# Fitting an antibody Fv to an SRPBCC family protein

This site on an SRPBCC family protein posed a problem of mixed chemistry. Its strands carried basic and hydroxyl-bearing side chains beside a largely hydrophobic helical surface, so a binder had to cover nonpolar groups without leaving buried polar ones unpaired.

Target sequence: MASRNIAFNLVVKAPRPAVFAWLGDHEKFGSLLPGRTKRIIDGTGPGGVNGAGSVRRVSFGVSYTDEKVTALIPDEYVEYTVIEGSPVKNHLGCIRLTDTADGGTEIDYRITFDPRISFLGAPTEMLVRHILGGGLAKLKQRVERAA

Starting Fv: VH: EVQLVQSGAEVKKPGASVKVSCKASGYNLTDYGTYWVRQAPGQGLEWIGEIDLLFDYINFNEKFKSRATLTVDTSTSTAYLELSSLRSEDTAVYYCARESLPTYWGQGTLVTVSS VL: DIQMTQSPSSLSASVGDRVTITCKASQNIYILLAWFQQKPGKAPKGLIYSASSLQSGVPSRFSGSGSGTDFTLTISSLQPEDFATYYCQQTLISPITFGQGTKVEIK

Here is the predicted structure of the unmutated complex.
């Protein structure tokens, strides 16, 4: 069974706190994606209600996917996994923010998963690339306009 | 155990209204949306609309938008579909379903519209 | 709106036969397709979600395949209890739409 790897790397002309205000907030980042996003369980660790232990529900059509934040370092790092409602196993999403020399932010967003059925790996990857790629483009636009 | 139990069969005259109930157990209606589907005799499934309190969201198939009302009473854990200005073409079995995968369905409510 | 077209509208088969039902979406729905079984007088029952994920309690003779616009439900060895009508459903976007149904009759 072939694991799938998705990577986004982009530069946003804004400091890390401005970028992380979106990427570290379930509902704020979710507003840039198709469908609807709601935090259904509050976190108790670093990052507050959006931090470690928090769960977000992402819904479109009749589908739900629940994602749990497993680690969060404010303005720097978010790690999350799918816990319910997806055709994938061993899902891991990792977002890391680093400073650029010009006072901007480099986003390194990596997603890995194993498809439950091998021939659905590529279509699932295409869906994830479409959704998150669009969201990240909107995030960059929104954050850079506010700067 | 997730279960949706609907109200009993109804016979209505053209022009009347009907209100079908869908009582949920095993989950909270504020955690999952509810959608409604009907099936005329010998026909396929037709989506009517959805209500999802988690997202403060209601949406309808355009065909029903002027005549359908969707509500949820959280105190009784019951979702409702009301369909007004009934016509004979509205004769169908009406189903509620939980917006989830897997989907859970109510047992259906036969609504007969006859003069 | 996304239109879902099933074929065939009906079929007859013998116990033990391999049965294939197709569903075509009018636009790309990725893997966001579900299959339901409905027996006369009963509510629909979920079989498959996300194109090929088998629901708990569904026999392994049921399988789903496809992505994009073309999807298939397969029953590898038809059993007497599989007499039913089968529907596909796109789960991408409202309004949620269903295929017209395929009635499977056992000879």
């Amino acid at each position: 069974m072939a694991s799938r790897n998705i990577a986004f790397n982009l530069v946003v002309k804004a400091p890390r706190p401005a970028v992380f205000a979106w990427l570290g907030d379930h509902e704020k980042f979710g507003s840039l994606l198709p469908g609807r996003t709601k935090r259904i369980i509050d976190g108790t660790g670093p990052g507050g209600v959006n931090g470690a232990g928090s769960v977000r529900r992402v819904s479109f059509g009749v589908s739900y996917t629940d994602e749990k934040v497993t680690a969060l370092i404010p303005d720097e790092y978010v790690e999350y996994t799918v816990i319910e409602g997806s055709p994938v196993k061993n899902h891991l999403g990792c977002i890391r923010l680093t400073d650029t020399a010009d006072g901007g932010t480099e986003i390194d967003y990596r997603i890995t998963f194993d498809p439950r059925i091998s021939f659905l790996g590529a279509p699932t990857e295409m869906l994830v690339r479409h959704i998150l790629g669009g969201g990240l483009a909107k995030l960059k636009q929104r954050v850079e306009r506010a700067a | 155990e997730v279960q949706l139990v609907q109200s009993g069969a109804e016979v209505k005259k053209p022009g009347a209204s009907v209100k079908v109930s869908c009582k949920a157990s095993g989950y909270n209606l504020t955690d999952y949306g509810t959608y409604w589907v009907r099936q005329a005799p010998g026909q396929g499934l037709e989506w009517i609309g959805e209500i999802d309190l988690l997202f403060d969201y209601i949406n309808f198939n355009e065909k029903f938008k002027s005549r359908a009302t969707l509500t949820v009473d959280t105190s009784t854990s019951t979702a409702y579909l009301e369909l007004s200005s009934l016509r004979s073409e509205d004769t169908a079995v009406y189903y509620c379903a939980r917006e989830s995968l897997p989907t859970y369905w109510g047992q259906g409510t036969l609504v007969t519209v006859s003069s | 709106d996304i239109q879902m077209t099933q074929s065939p509208s009906s079929l007859s088969a013998s116990v033990g036969d391999r049965v294939t039902i197709t569903c075509k979406a009018s636009q790309n729905i990725y893997i966001l397709l579900a299959w339901f079984q409905q027996k006369p007088g009963k509510a629909p029952k979920g079989l498959i979600y996300s194109a090929s994920s088998l629901q708990s309690g569904v026999p392994s003779r049921f399988s789903g395949s496809g992505s994009g616009t073309d999807f298939t439900l397969t029953i590898s060895s038809l059993q007497p209890e599989d007499f039913a009508t089968y529907y596909c459903q796109q789960t991408l976007i409202s309004p949620i739409t269903f295929g017209q149904g395929t009635k499977v009759e056992i000879k």

Nothing was measured at the bench: all structures and effects on binding were computed predictions. Numbering runs sequentially along each chain rather than by an antibody scheme. Binder residues are marked heavy or light, and unmarked residues belong to the target. Each design was built on, and compared with, the best one so far, called the template.

## 1. Heavy D52L and heavy E99D

Together, heavy D52L and heavy E99D were predicted to diminish binding sharply. In the template, heavy D52 in CDR-H2 hydrogen-bonded to Y64, while heavy E99 in CDR-H3 only grazed G61 and V62. The variant could not be placed reliably on the target. A leucine side chain cannot form that hydrogen bond, a plausible cause, although the changes were not tested separately. Neither was kept.

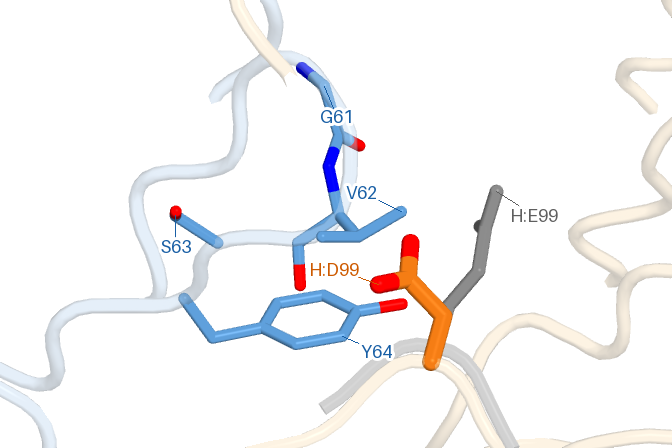
Heavy E99D, overlaid on the template's pose near target G61, V62, S63 and Y64, with the old side chain gray, the new one orange and target residues blue. Here and below, any dashes link polar atoms that lie close in one sampled model; a bond that most other predictions lack is treated as absent in the text.

## 2. Light T91I

The light T91I design was predicted to bind far worse and was set aside. The CDR-L3 threonine had rested against V62, and no dependable binding geometry emerged for its replacement. Isoleucine is larger and lacks the hydroxyl, so it may have crowded the target loop or unsettled CDR-L3.

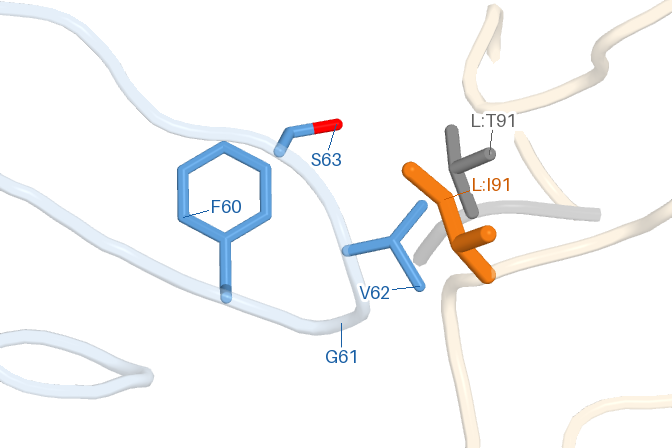
Light T91I, superimposed on the template's pose beside target F60, G61, V62 and S63.

## 3. Light Y30K

Light Y30K underperformed severely in silico. The CDR-L1 tyrosine had lain against L127 and H130 on the helical surface, whereas the variant's position on the target was uncertain. A flexible, charged lysine was probably a poor substitute for a broad ring there. The starting Fv remained the template.

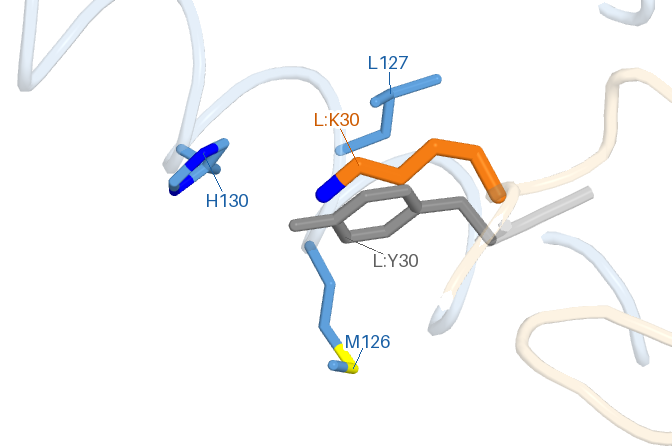
Light Y30K, overlaid on the template's pose near target M126, L127 and H130.

## 4. Light S52A

Light S52A was predicted to boost binding greatly. In CDR-L2, the serine had contacted L120, and the alanine now sat against F119. Both neighbors are hydrophobic, so removing the hydroxyl may have spared the cost of stripping water from a polar group with no partner. This design became the template.

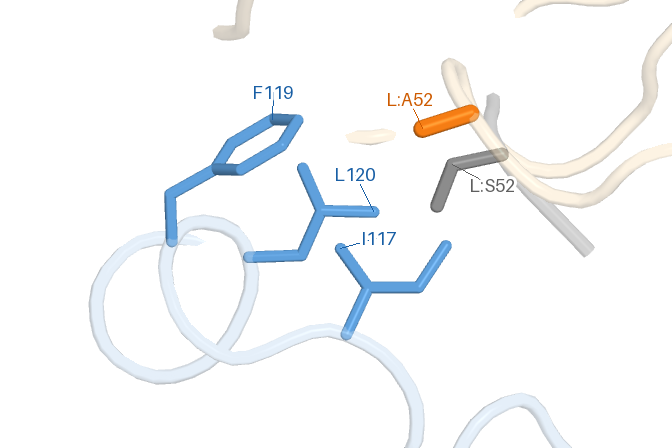
Light S52A beside target I117, F119 and L120.

## 5. Heavy D31S and light I96L

The design combining heavy D31S and light I96L came out far behind in the prediction. Heavy D31 in CDR-H1 had made a backbone hydrogen bond to R57, which the serine hardly reached. In CDR-L3, light I96 had covered G61 and V62, but leucine retained only G61. A new salt bridge between heavy E99 and R36 did not compensate. Losing an acid near a basic strand, looser packing on V62, or both could have been responsible. The pair was dropped.

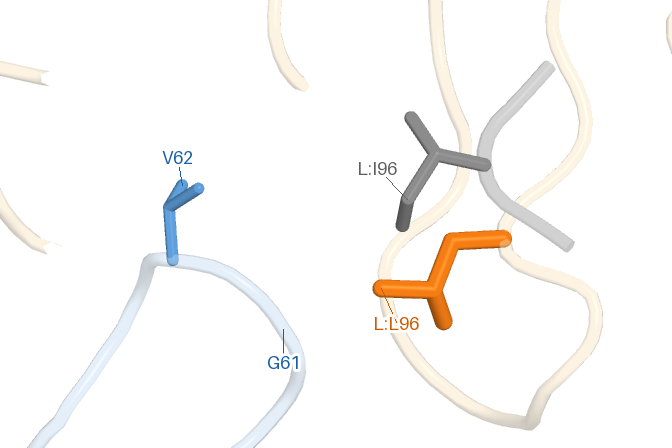
Light I96L beside target G61 and V62.

## 6. Light L92W

With light L92W, the Fv was predicted to bind more tightly. The CDR-L3 leucine had contacted F60 and shared a main-chain hydrogen bond with G61. Tryptophan preserved both and also reached P34, L127 and I131. Its large indole ring apparently bridged nonpolar surfaces on the strand and helix without disturbing the backbone. The change was carried forward.

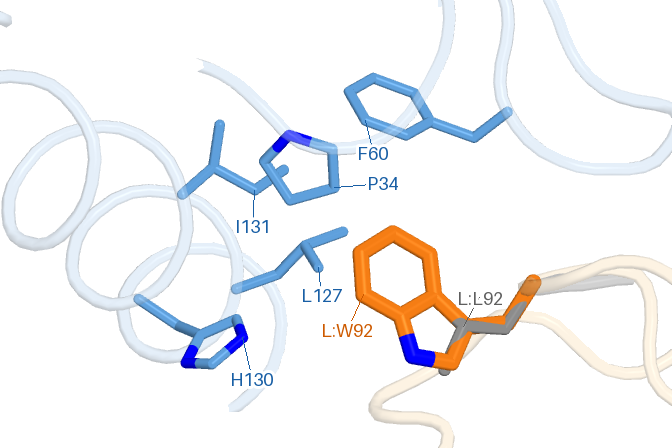
Light L92W among target P34, F60, L127, H130 and I131.

## 7. Heavy E99K and light S53L

Heavy E99K with light S53L outperformed the template in silico. The glutamate had by then packed against V62, and lysine contacted both V62 and Y64. In CDR-L2, light S53 had scarcely met I117, whereas leucine nestled among P87, R116, I117 and L120. Light W92 also gained contact with H130. Fuller hydrophobic coverage and the lysine's long aliphatic stem were both plausible contributors, but their shares could not be separated. Both changes entered the template.

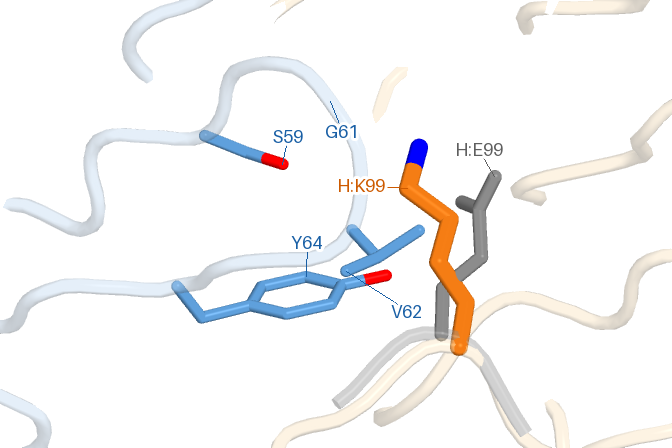
Heavy E99K near target S59, G61, V62 and Y64.

## 8. Heavy S100R

Heavy S100R left predicted binding essentially unchanged. The CDR-H3 serine had only brushed V62, while arginine lay against Y64 and formed a salt bridge with E84. Heavy Y32 gained packing and a hydrogen bond with R57, and heavy K99 a backbone hydrogen bond to Y64. The cost of desolvating and ordering an arginine may have offset these additions. The serine was retained.

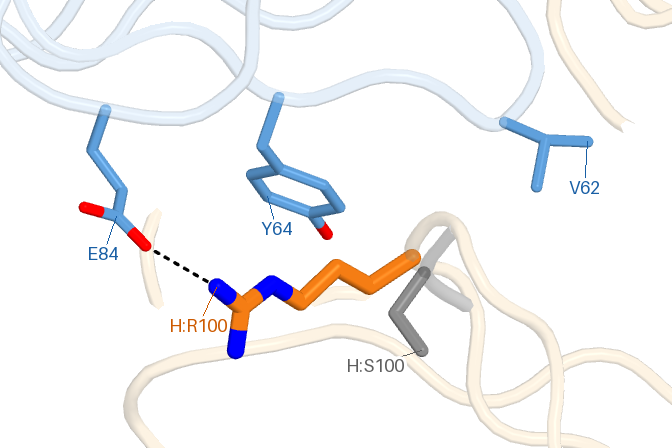
Heavy S100R with target V62, Y64 and E84.

## 9. Heavy Y35L and light I31L

Heavy Y35L and light I31L together came out about level in the prediction. At heavy 35 in CDR-H1, leucine maintained the tyrosine's contact with V62. At light 31 in CDR-L1, leucine kept P87 and P123 and added L120. Similar nonpolar packing could explain the tie, though opposing effects might also have cancelled. The template stood.

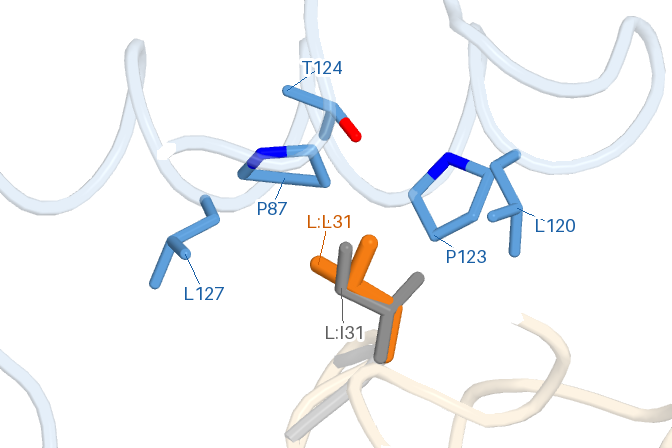
Light I31L near target P87, L120, P123, T124 and L127.

## 10. Heavy F55Y

The heavy F55Y design was predicted to bind about as well as the template and was not adopted. Either CDR-H2 ring spread across R36, T37, K38, S59 and Y64. Tyrosine exchanged packing on R57 for a hydrogen bond to its backbone, apparently an even trade.

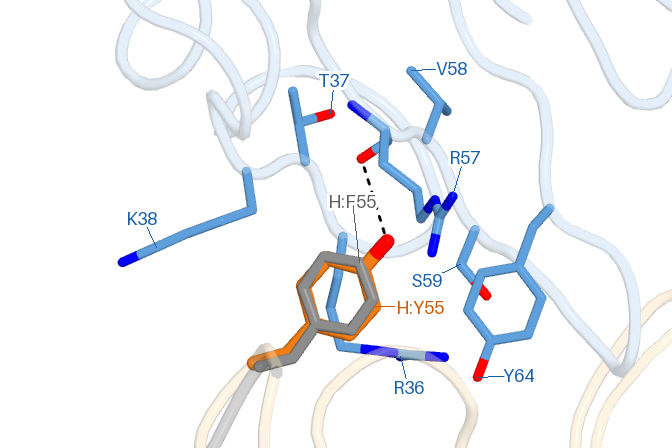
Heavy F55Y against target R36, T37, K38, R57, S59 and Y64.

## 11. Heavy L101Y and light A52Y

Carrying heavy L101Y and light A52Y, the Fv was predicted to bind more weakly. Heavy 101 in CDR-H3 shifted its contact from S63 to V62, while light I96 lost its hold on V62. Tyrosine at light 52 met F119 and L120, as alanine already had, and light Y30 gained a hydrogen bond to H130. Competition around V62 or excess bulk at light 52 may have been at fault. Both changes were discarded.

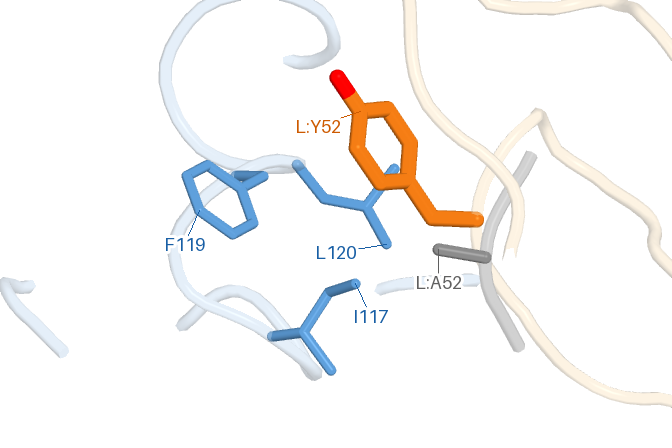
Light A52Y beside target I117, F119 and L120.

## 12. Light I31F

Light I31F made no appreciable difference in silico. Phenylalanine kept the isoleucine's contacts with P87 and P123 and extended to T124 and L127. However, light A52 parted from L120 and light W92 from H130, suggesting that the ring redistributed packing without improving it. Isoleucine stayed in the template.

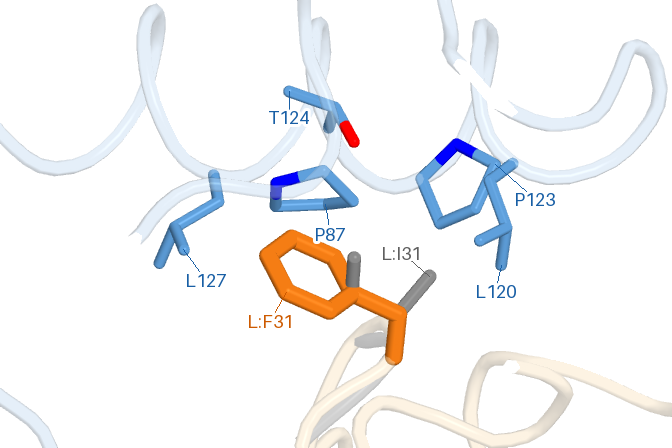
Light I31F near target P87, L120, P123, T124 and L127.

## 13. Heavy K99R

Predicted binding held steady with heavy K99R. Arginine preserved the lysine's packing on V62 and Y64 and added hydrogen bonds to S59, Y64 and the backbone of G61. Such bonds replace ones made with water, which may explain the lack of net benefit. Lysine was kept.

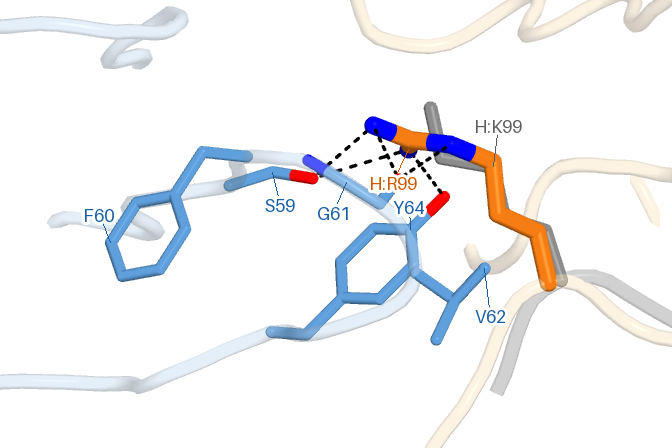
Heavy K99R among target S59, F60, G61, V62 and Y64.

## 14. Heavy F55Y and heavy S100I

Heavy F55Y paired with heavy S100I underperformed in silico. The tyrosine again traded packing on R57 for a bond to its backbone, but this time also lost Y64. Isoleucine, replacing a serine that had only skimmed V62, contacted Y64 and formed a main-chain hydrogen bond with V62. Because heavy F55Y alone had been neutral, the isoleucine or the combination was the likelier cause. Arginine had been tolerated at heavy 100, so branching near the backbone was a more plausible problem than size. Neither change was retained.

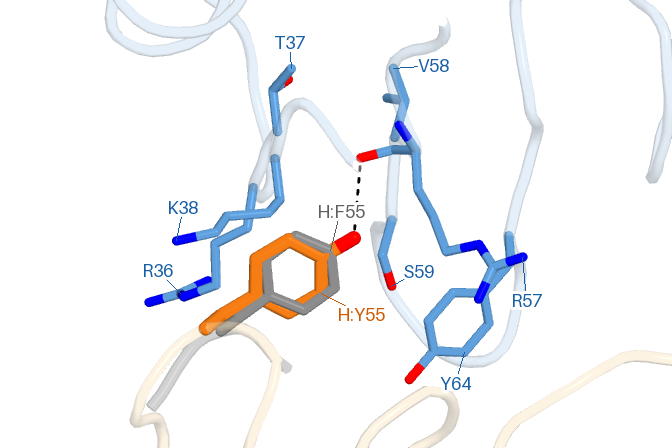
Heavy F55Y with target R36, T37, K38, R57, S59 and Y64.

## 15. Light S50D

Light S50D came out roughly even with the template in the prediction. The CDR-L2 serine had sat at the fringe of P87 and L120, and aspartate made fuller contact with P87. Proline offers a carboxylate no hydrogen bond donor, so there was probably little to gain. The change was not taken up.

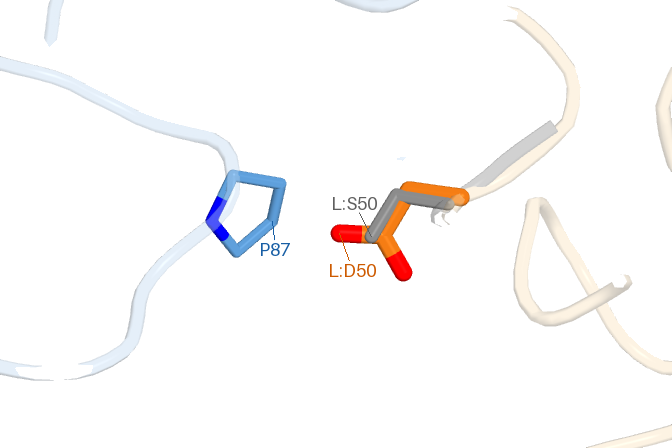
Light S50D beside target P87.

## The final design and what the predictions favored

The best design overall was design 7, which carried heavy E99K and light S52A, S53L and L92W. It was predicted to bind far better than the starting Fv, and its interface was modelled with confidence.

Final Fv: VH: EVQLVQSGAEVKKPGASVKVSCKASGYNLTDYGTYWVRQAPGQGLEWIGEIDLLFDYINFNEKFKSRATLTVDTSTSTAYLELSSLRSEDTAVYYCARKSLPTYWGQGTLVTVSS VL: DIQMTQSPSSLSASVGDRVTITCKASQNIYILLAWFQQKPGKAPKGLIYSAALLQSGVPSRFSGSGSGTDFTLTISSLQPEDFATYYCQQTWISPITFGQGTKVEIK

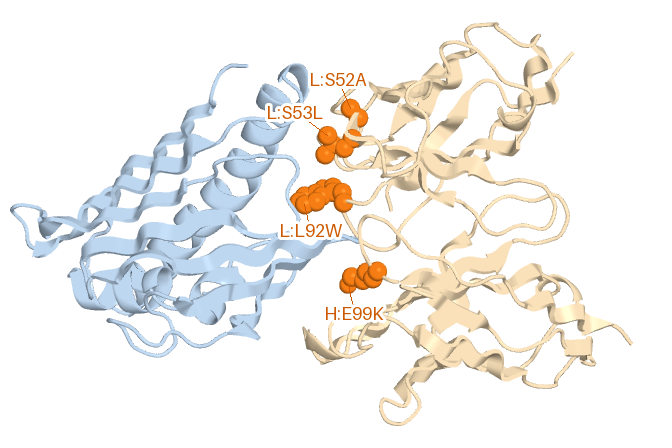
The whole final complex, with the target pale blue, the binder pale orange and side chains that differ from the start shown as orange spheres.

On and beside the helical surface, the predictions favored nonpolar side chains sized to their positions: alanine at light 52 against F119 and L120, tryptophan at light 92 spanning F60, L127, H130 and I131, and tyrosine rather than lysine at light 30. Leucine at light 53 was favored jointly with lysine at heavy 99, which lay across V62 and Y64, where arginine served about equally.

Along the strands, the favored design kept heavy D52 and the backbone of heavy G33 hydrogen-bonded to Y64, a backbone bond from heavy D31 to R57, and an aromatic ring at heavy 55. Around V62, it kept threonine at light 91 and isoleucine at light 96.

The predictions argued against enlarging light 91 to isoleucine. Less certainly, because the changes came in pairs, they also argued against removing the acids at heavy 31 and 52, disturbing light 96, or placing isoleucine at heavy 100 or tyrosine at heavy 101 and light 52. Extra hydrogen bonds and salt bridges did not by themselves improve predicted binding, which favored close hydrophobic coverage with the existing polar anchors left intact.